The target is a DUF3795 domain-containing protein from Archaea, and the sequence here may be one domain of it.

Target sequence: MKAPSVRMAACGLDCQTCSLRTFPFDSEAAEEALSWYRKQGWLEEGEGVEEAVVKGLYCKGCHGPRNEHWSPDCWILACCVDARNLDTCTECREFPCKRLLDWSEGNEAYSQALRNLHSISKDFAGREY

The site combines helices and loops. Target L20, W36, W42 and W70 provide a largely aromatic surface, while the target stretches V54 to Y58 and N67 to D73 offer backbone groups for hydrogen bonding. Another part of the site lies around target N107 and Y110.

The starting design is a helical minibinder of 63 residues: NAEARIELRRRMKEQLIRRLRRLIRKLRRGTLSDEEREDLIAIAEFLIRHPNFNIDIDEILNN

Computed backbone of the complex, before any changes:
């Protein structure tokens, strides 16, 4: 069974293939995620996918419950999703705001996230605030 | 409950950040063992693969 599709993260990160989200549905993702959890002492050697989910080591992304997100204190979640009730930052009148630009600078993964947001923002063209 | 799960994840991430900072200090001092080097590399690779974990290793390295 394949992992359910998810919307792009509020910040533009691609969470489709993140093993912290996909591990209940994909055996390779499970090997990666469970091995990491065991290495950190967060999961016992005899525990598997079901135990990891019960312990809350599972992520459902930015549009799921906060108690099922590895980064519930993310400032982008708080601003974009919680305060403004938007799907991604591209829907904000201030996109791309200075804080988002600063966040994306100097980190390749965050820079790629911003590029992902730009790639979908053409549907956003012409919107008024 | 939901708040307990959020707090648990905070403590787990704080523990990881403290360990990462300790390993980086040892690296700068030149006292990092081979085992500690492997641990540091594994943490760095994990954070690079999982940017949604929201721990910016570049920021930590620059402090």
């Amino acid at each position: 069974m394949k992992a359910p599709s998810v919307r792009m993260a509020a910040c533009g990160l691609d969470c489709q293939t993140c093993s912290l989200r996909t591990f209940p549905f994909d055996s390779e993702a499970a090997e990666e995620a469970l091995s990491w959890y065991r290495k950190q002492g967060w999961l016992e050697e005899g525990e598997g996918v079901e135990e990891a989910v019960v312990k809350g080591l599972y992520c459902k992304g930015c549009h799921g419950p906060r108690n099922e997100h590895w980064s519930p204190d993310c400032w982008i979640l708080a601003c974009c999703v919680d305060a403004r009730n938007l799907d991604t930052c591209t829907e904000c009148r201030e996109f791309p705001c200075k804080r988002l630009l600063d966040w994306s600078e100097g980190n390749e993964a965050y820079s790629q996230a911003l590029r992902n947001l730009h790639s979908i923002s053409k549907d956003f063209a012409g919107r008024e605030y | 409950n939901a708040e307990a799960r959020i707090e648990l994840r905070r403590r787990m991430k704080e523990q990881l950040i403290r360990r990462l900072r300790r390993l980086i200090r040892k690296l700068r001092r030149g006292t990092l063992s081979d085992e500690e080097r492997e641990d540091l590399i594994a943490i760095a690779e994990f954070l690079i693969r999982h940017p949604n974990f929201n721990i910016d290793i570049d920021e930590i390295l620059n402090n």

Every effect on binding below is a computational judgment of a predicted interface, so neither structures nor outcomes are measured. Each step adds mutations to the working design, the best so far, and is compared with it. Target residues are always marked as such; all others are the binder's.

Q: Do D39N, A42S and N52T undermine what the starting design already does well?

A: No, the variant is predicted to keep pace. In helix 2, S42 gains hydrogen bonding to target W36, while N39 loses a marginal contact with target K39. In the loop, T52 keeps the backbone hydrogen bond to target S71 but leaves target C15. Gains and losses may cancel, and the starting design stays.

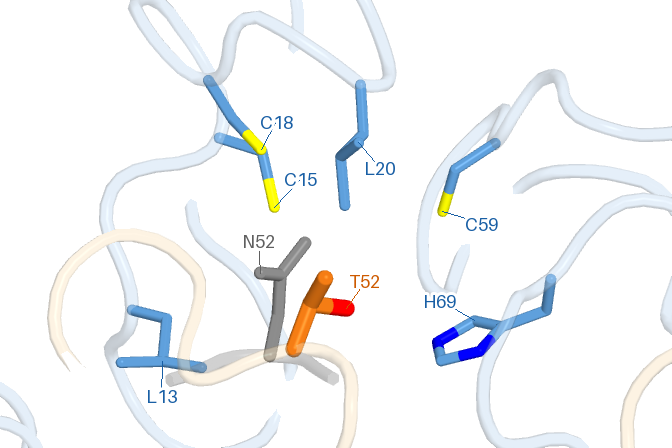
N52T near target C15, C18 and L20, with the old side chain gray, the new one orange and target residues blue. Throughout, dashed lines are the polar contacts of just the one model drawn; the text counts only contacts that most of the models share.

Q: Is the L8M, R19E, I55L variant a gain, a loss or neutral for binding?

A: A predicted loss, so it is dropped. M8 rests on target G56, and the L55 backbone bonds to target Y110. However, reversing the charge at position 19 in helix 1 removes the hydrogen bond to target Q40, and K13 loses its bond to the target W70 backbone. These losses may outweigh the additions.

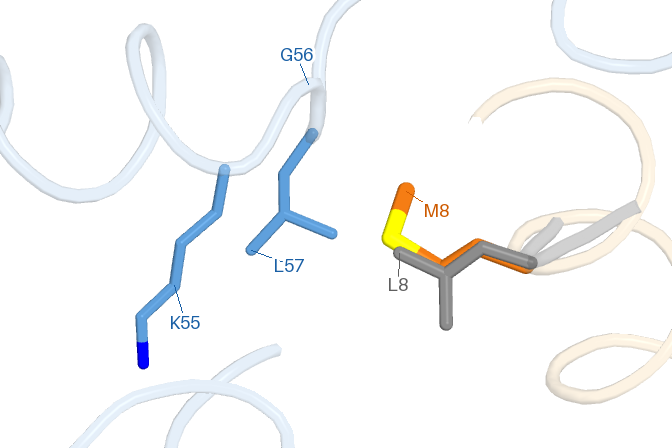
L8M beside target K55, G56 and L57.

Q: I'm deciding whether to order the R5H, L8R, M12L variant. Is it expected to bind better or worse?

A: Better; predicted binding improves, and this becomes the working design. All three mutations lie in helix 1. H5 keeps the hydrogen bond to the target V54 backbone and adds packing against target K55 and G56. L8 only grazed target K55, whereas R8 lies against it and bonds to its backbone, which a leucine side chain cannot do. L12 retains target W42 but gives up target L57 and W70. A closer fit around target K55 plausibly helps, though no mutation is isolated.

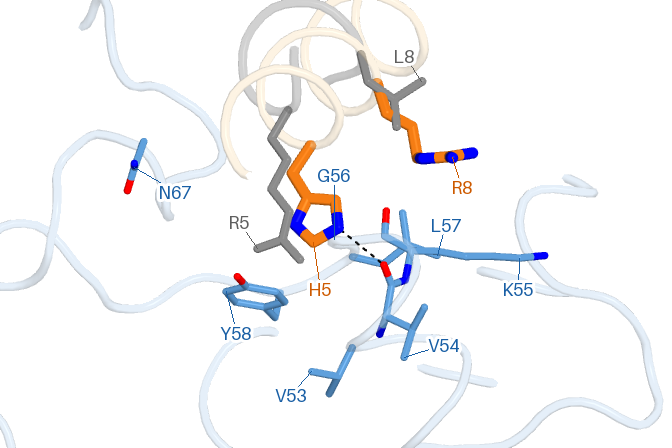
R5H and L8R along target V54, K55 and G56.

Q: Is the L16V, F53N, D58L variant a stronger or weaker binder than the working design?

A: Far weaker in the prediction, with no reliable placement, and it is discarded. L16 had rested on target W36 and W42, and loop residue F53 on target L20 and W70, while D58 in helix 3 was peripheral. Lost packing is possible, but there are no trustworthy new contacts to check.

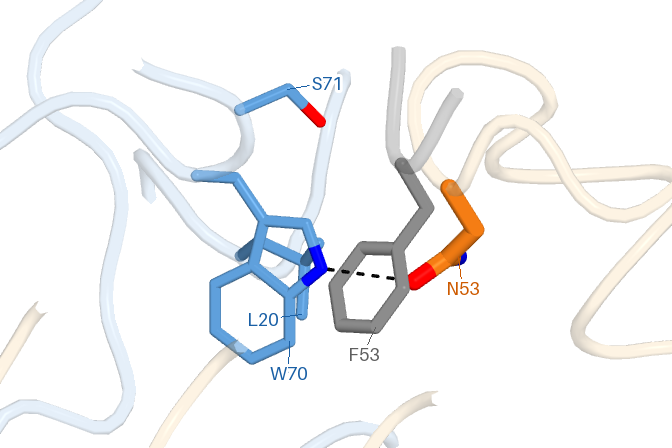
F53N with target L20, W70 and S71.

Q: Verdict on I6S, L12H and F46S?

A: Detrimental, as computed, so none is kept. S6 still meets target N67, and H12 and S46 hydrogen-bond to target W42 and W36, respectively. But position 46 loses target L20, and L16 loses target W42. New polar bonds seem a poor exchange for hydrophobic coverage here.

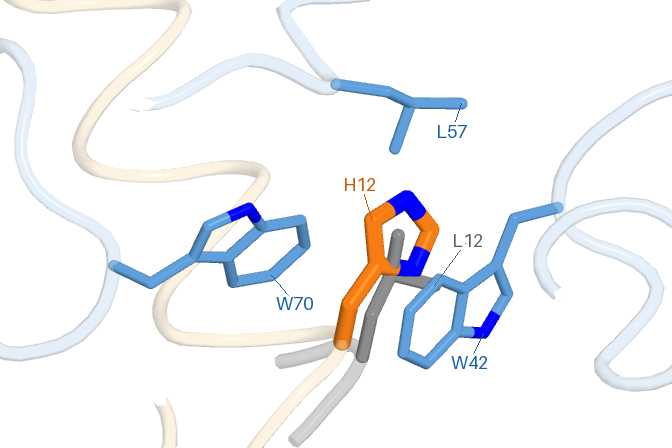
L12H among target W42, L57 and W70.

Q: Do L12F, R19H and H50Q undermine what the working design does well?

A: Yes, predicted binding falls sharply, and the variant is set aside. The original residues contacted target W42, Q40 and L20, respectively. The new complex is too uncertain to show which change matters.

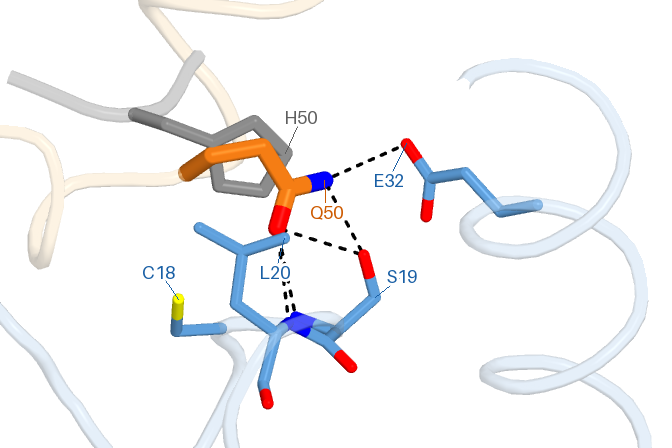
H50Q near target C18, S19, L20 and E32.

Q: How would you label R19F, H50D and P51A: gain, loss or neutral?

A: A large predicted loss, with no dependable binding arrangement, so the working design stands. Phenylalanine cannot supply R19's hydrogen bond to target Q40, and aspartate puts a charge where H50 met target L20. P51 had nestled against target L13, A109 and Y110. Blame cannot be divided among them.

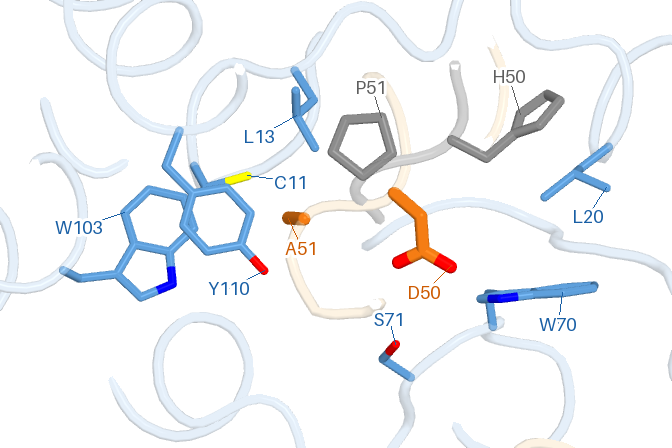
H50D and P51A with target L13, L20, W70 and Y110.

Q: If I ordered the A2Y, F53R, D58Q variant, should I expect better or worse binding?

A: Neither; it is predicted to be about the same and is not adopted. Y2 turns a glancing contact into packing on target N67 and E68, while Q58 stays peripheral. The binder shifts, and R53 trades target L20, W70 and S71 for target D73 and W75. D39 gains a salt bridge to target K39 as R49 loses its own to target E32, suggesting an even exchange.

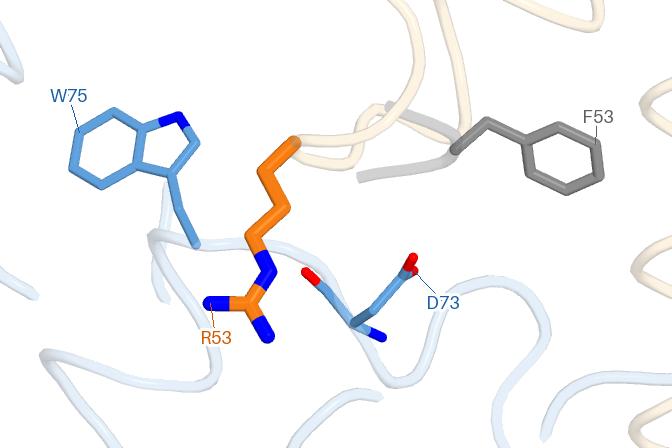
F53R beside target D73 and W75, with the old binder laid onto the new pose.

Q: Do R8L, L16N and N52H make a stronger or weaker binder?

A: Much weaker by prediction, and they are dropped. L8 cannot make arginine's hydrogen bond to target K55, and N16 is polar where leucine met target W36 and W42. N52 had bonded to target S71 through its backbone. With no credible model of the new complex, any explanation is tentative.

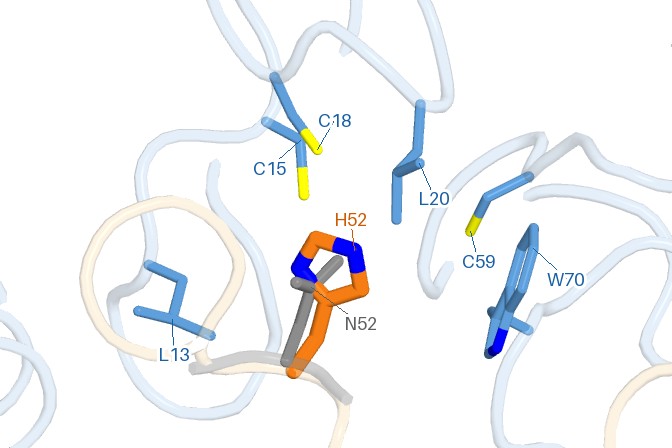
N52H near target L13, C15, C18 and W70.

Q: Verdict on L12M, A42G and F53Y?

A: Strongly detrimental in the model, so the working design is unchanged. M12 regains target L57 and W70, G42 remains barely in reach of target W36, and Y53 adds a hydrogen bond to that tryptophan while keeping phenylalanine's contacts. K13 loses its bond to the target W70 backbone and N54 leaves target S71, but the contacts hardly explain so large a drop.

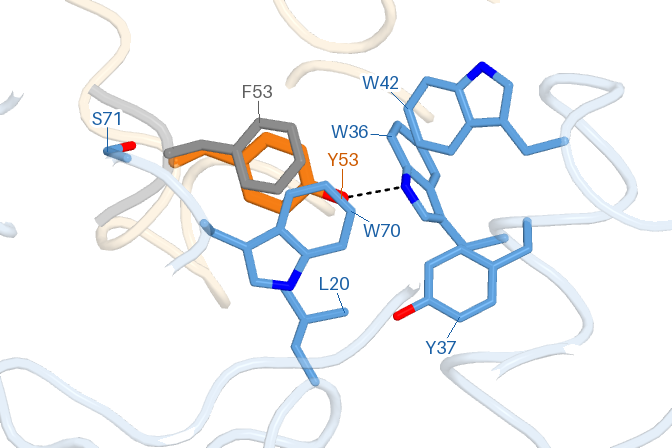
F53Y among target L20, W36, W70 and S71.

Q: Do I6T, R8W and F46I undermine the working design?

A: Yes, predicted binding declines, and they are not kept. T6 draws back from target N67, while W8 still bonds to the target K55 backbone. I46 retains target L20 and W36 and adds target W70. Yet the binder shifts, separating H50 from target L20 and breaking K13's bond to target S71 and R49's salt bridge to target E32. That rearrangement may be the cost.

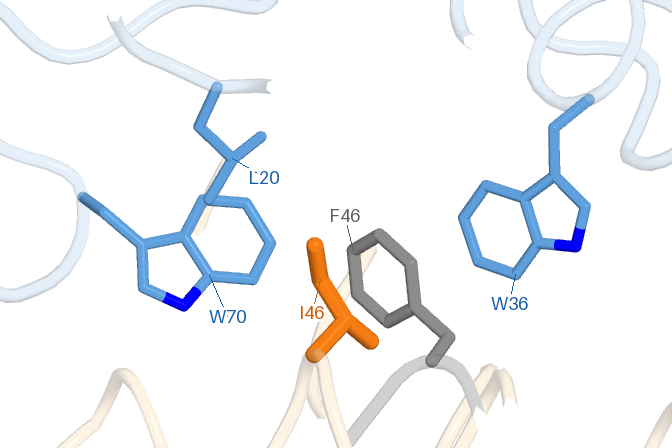
F46I with target L20, W36 and W70.

Q: Gain, loss or neutral for K13R, P51A and D56N?

A: A predicted gain, and all three enter the working design. R13 keeps lysine's bond to the target W70 backbone and now packs against target S71 instead of bonding to it. A51 releases target L13, A109 and Y110, while previously marginal position 56 bonds to the target G106 backbone. The binder resettles: F46 reaches target W42, D39 pairs with target K39, and F53 leaves target L20. Removing proline may let the loop rearrange, although P51A also appeared in an earlier, much poorer variant.

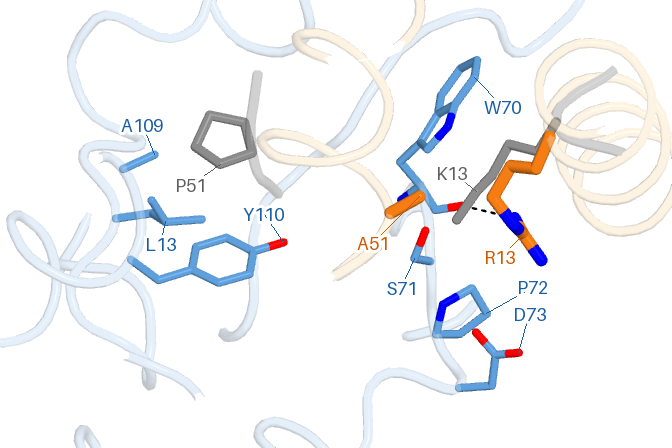
K13R and P51A with target L13, W70, S71, D73 and Y110.

Q: I'm considering the Q15L, F46N, F53L variant. Is its predicted binding better or worse?

A: Far worse, and it is rejected. L15 cannot make Q15's hydrogen bond to target W42, and small, polar N46 replaces a ring that spanned target L20, W36, W42 and W70. F53 had bonded to target Y110 through its backbone. Losing the F46 ring is a plausible cause, but the variant cannot be placed reliably.

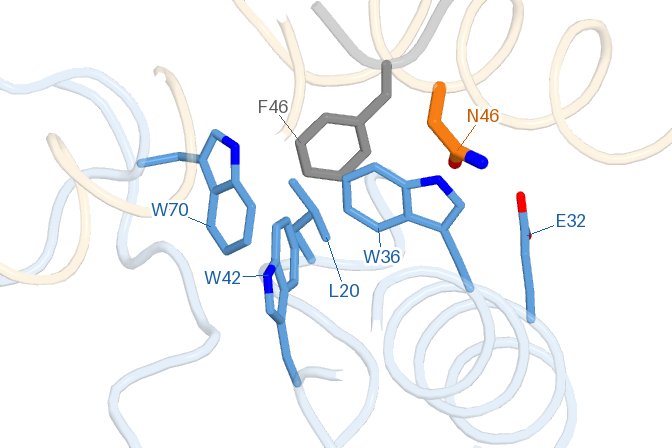
F46N amid target L20, W36, W42 and W70.

Q: Is the A42G, F53Y, I55V variant stronger or weaker?

A: Stronger, as predicted, and it becomes the working design. G42 loosens contact with target W36. Y53 and V55 preserve their backbone bonds to target Y110 and N107, respectively, and N54 gains packing on target G106. These small changes do not clearly explain the gain. A42G and F53Y fared badly alongside L12M before the binder shifted, so their effect may depend on pose and accompanying mutations.

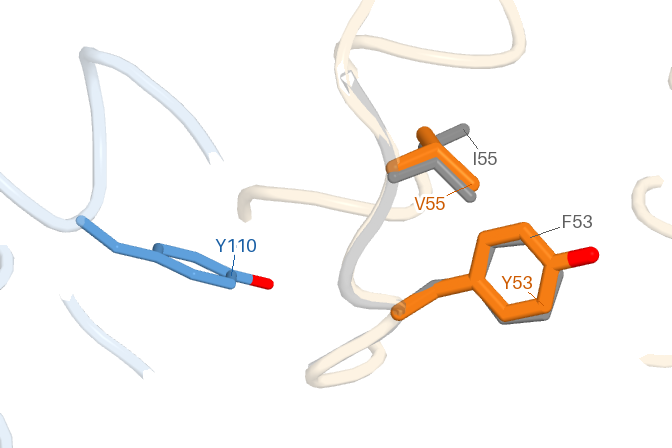
I55V and F53Y beside target Y110.

Q: Verdict on L12E, L16F and I48A?

A: Highly detrimental to computed binding, so they are discarded. E12 brings a charge against target W42, and F16 moves from that ring to target W36. I48 had packed against target N107 and Y110, but A48 merely brushes target A109. The binder shifts and H5 loses its bonds to target V54 and G56, suggesting disruption across the interface.

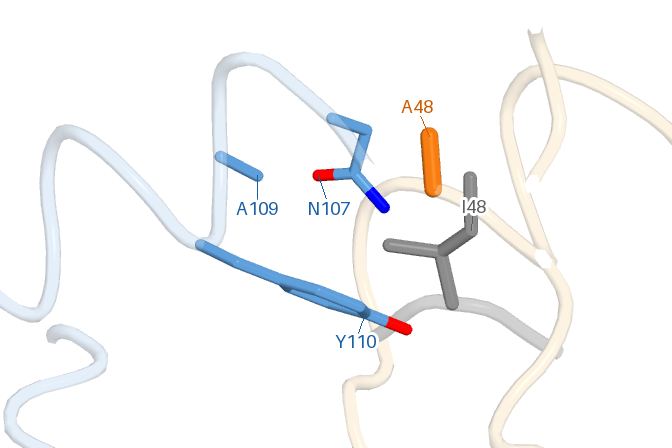
I48A near target N107, A109 and Y110.

Q: Do R9V, Q15E and R49F undermine what already works?

A: Yes, severely in the prediction, and the working design stays. V9 still touches target W70 but cannot reproduce arginine's hydrogen bonds to the backbone of target G56, Y58 and N67. E15 loses the bond to target W42. New packing of F49 against target L13 and A109 apparently cannot compensate.

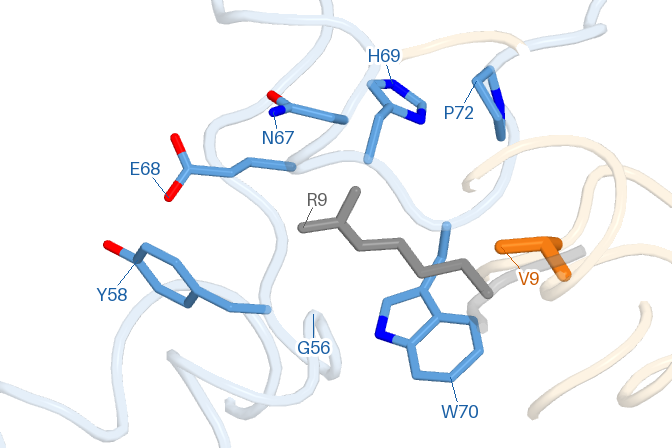
R9V with target G56, Y58, N67 and W70.

Q: Would you label R9K, L12F and R19K a gain, a loss or neutral?

A: A large computed loss, and none carries forward. K9 bonds to the target G56 backbone but misses target Y58 and N67. K19 still bonds to target Q40, though no longer to its backbone. F12 adds target L57, while H5 loses its bond to target V54. Charge alone seems not to replace arginine's broad hydrogen-bonding group, though the bulkier F12 may contribute.

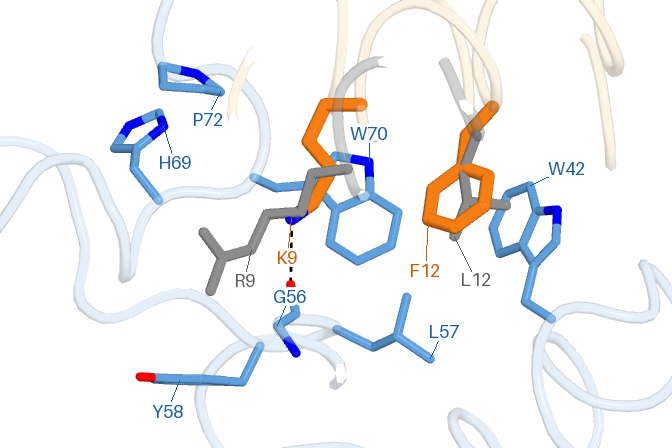
R9K and L12F among target W42, G56, L57 and W70.

Q: Before I order it, should the L12F, F46Y, N56G variant bind better or worse?

A: Worse; expected binding drops steeply, and it is set aside. F12 enlarges the side chain facing target W42, Y46 adds a hydroxyl among target L20, W36, W42 and W70, and G56 replaces a residue that only skimmed the target. Crowding is possible, but no convincing complex emerges to confirm it.

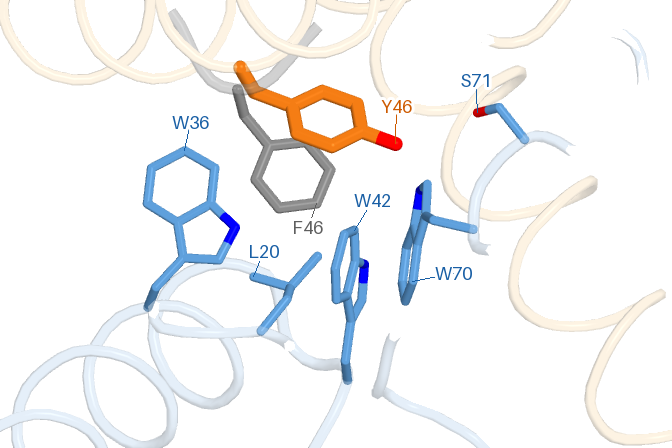
F46Y near target L20, W36, W42 and W70, with the variant laid onto the earlier design's pose.

Q: Is the R8K, L12I, N54E variant stronger or weaker than the working design?

A: Far weaker as modelled, so it is not retained. K8 keeps the bond to target K55 without the packing, and I12 touches target W70 as well as W42. E54 loses asparagine's hydrogen bonds to target W103 and N107 and its packing on target G106 and Y110. That loss may matter, as may R13's separation from target W70.

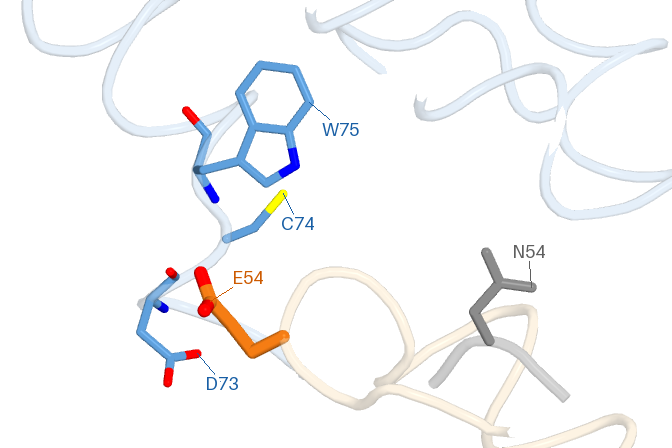
N54E with target D73, C74 and W75, with the old binder laid onto the new pose.

The best design carries R5H, L8R, M12L, K13R, A42G, P51A, F53Y, I55V and D56N. It is predicted to bind far better than the start, with a confidently modelled interface.

Final sequence: NAEAHIERRRRLREQLIRRLRRLIRKLRRGTLSDEEREDLIGIAEFLIRHANYNVNIDEILNN

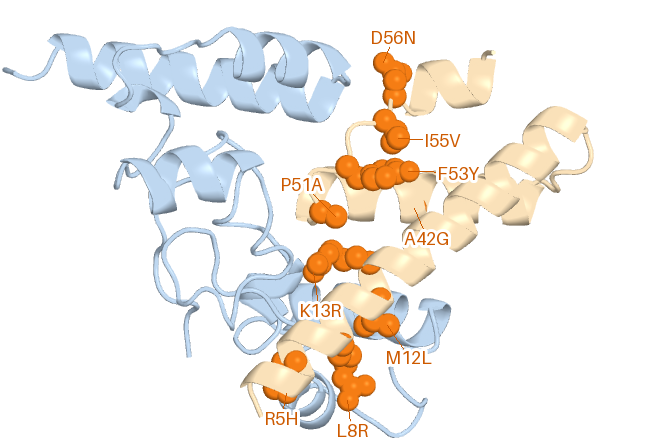
The final complex, with the target pale blue, the binder pale orange and side chains that differ from the start as orange spheres.

Because mutations came in groups, preferences at single positions are inferences. Along helix 1, the predictions favor side chains that hydrogen-bond to target backbone: H5 and R8 at target V54 to G56, R9 at target G56, Y58 and N67, R13 at target W70, and R19 at target Q40. Q15 bonds to target W42, while R13 and D39 form salt bridges with target D73 and K39, respectively.

On the aromatic surface, they favor leucines at 12 and 16 against target W42, phenylalanine at 46 among the target's tryptophans, and H50 against target L20 and W70. Around target N107 and Y110, they favor hydrophobic I48 and neutral, polar N54, supported by backbone bonds from positions 53 and 55.

The predictions argue against replacing R9 or R19, even with lysine, and against changing the size, shape or polarity of L12, L16 or F46. They also disfavor the combinations that replace H50, trim I48 or charge position 54. New contacts alone are a poor guide, since many variants gain some and still lose predicted binding.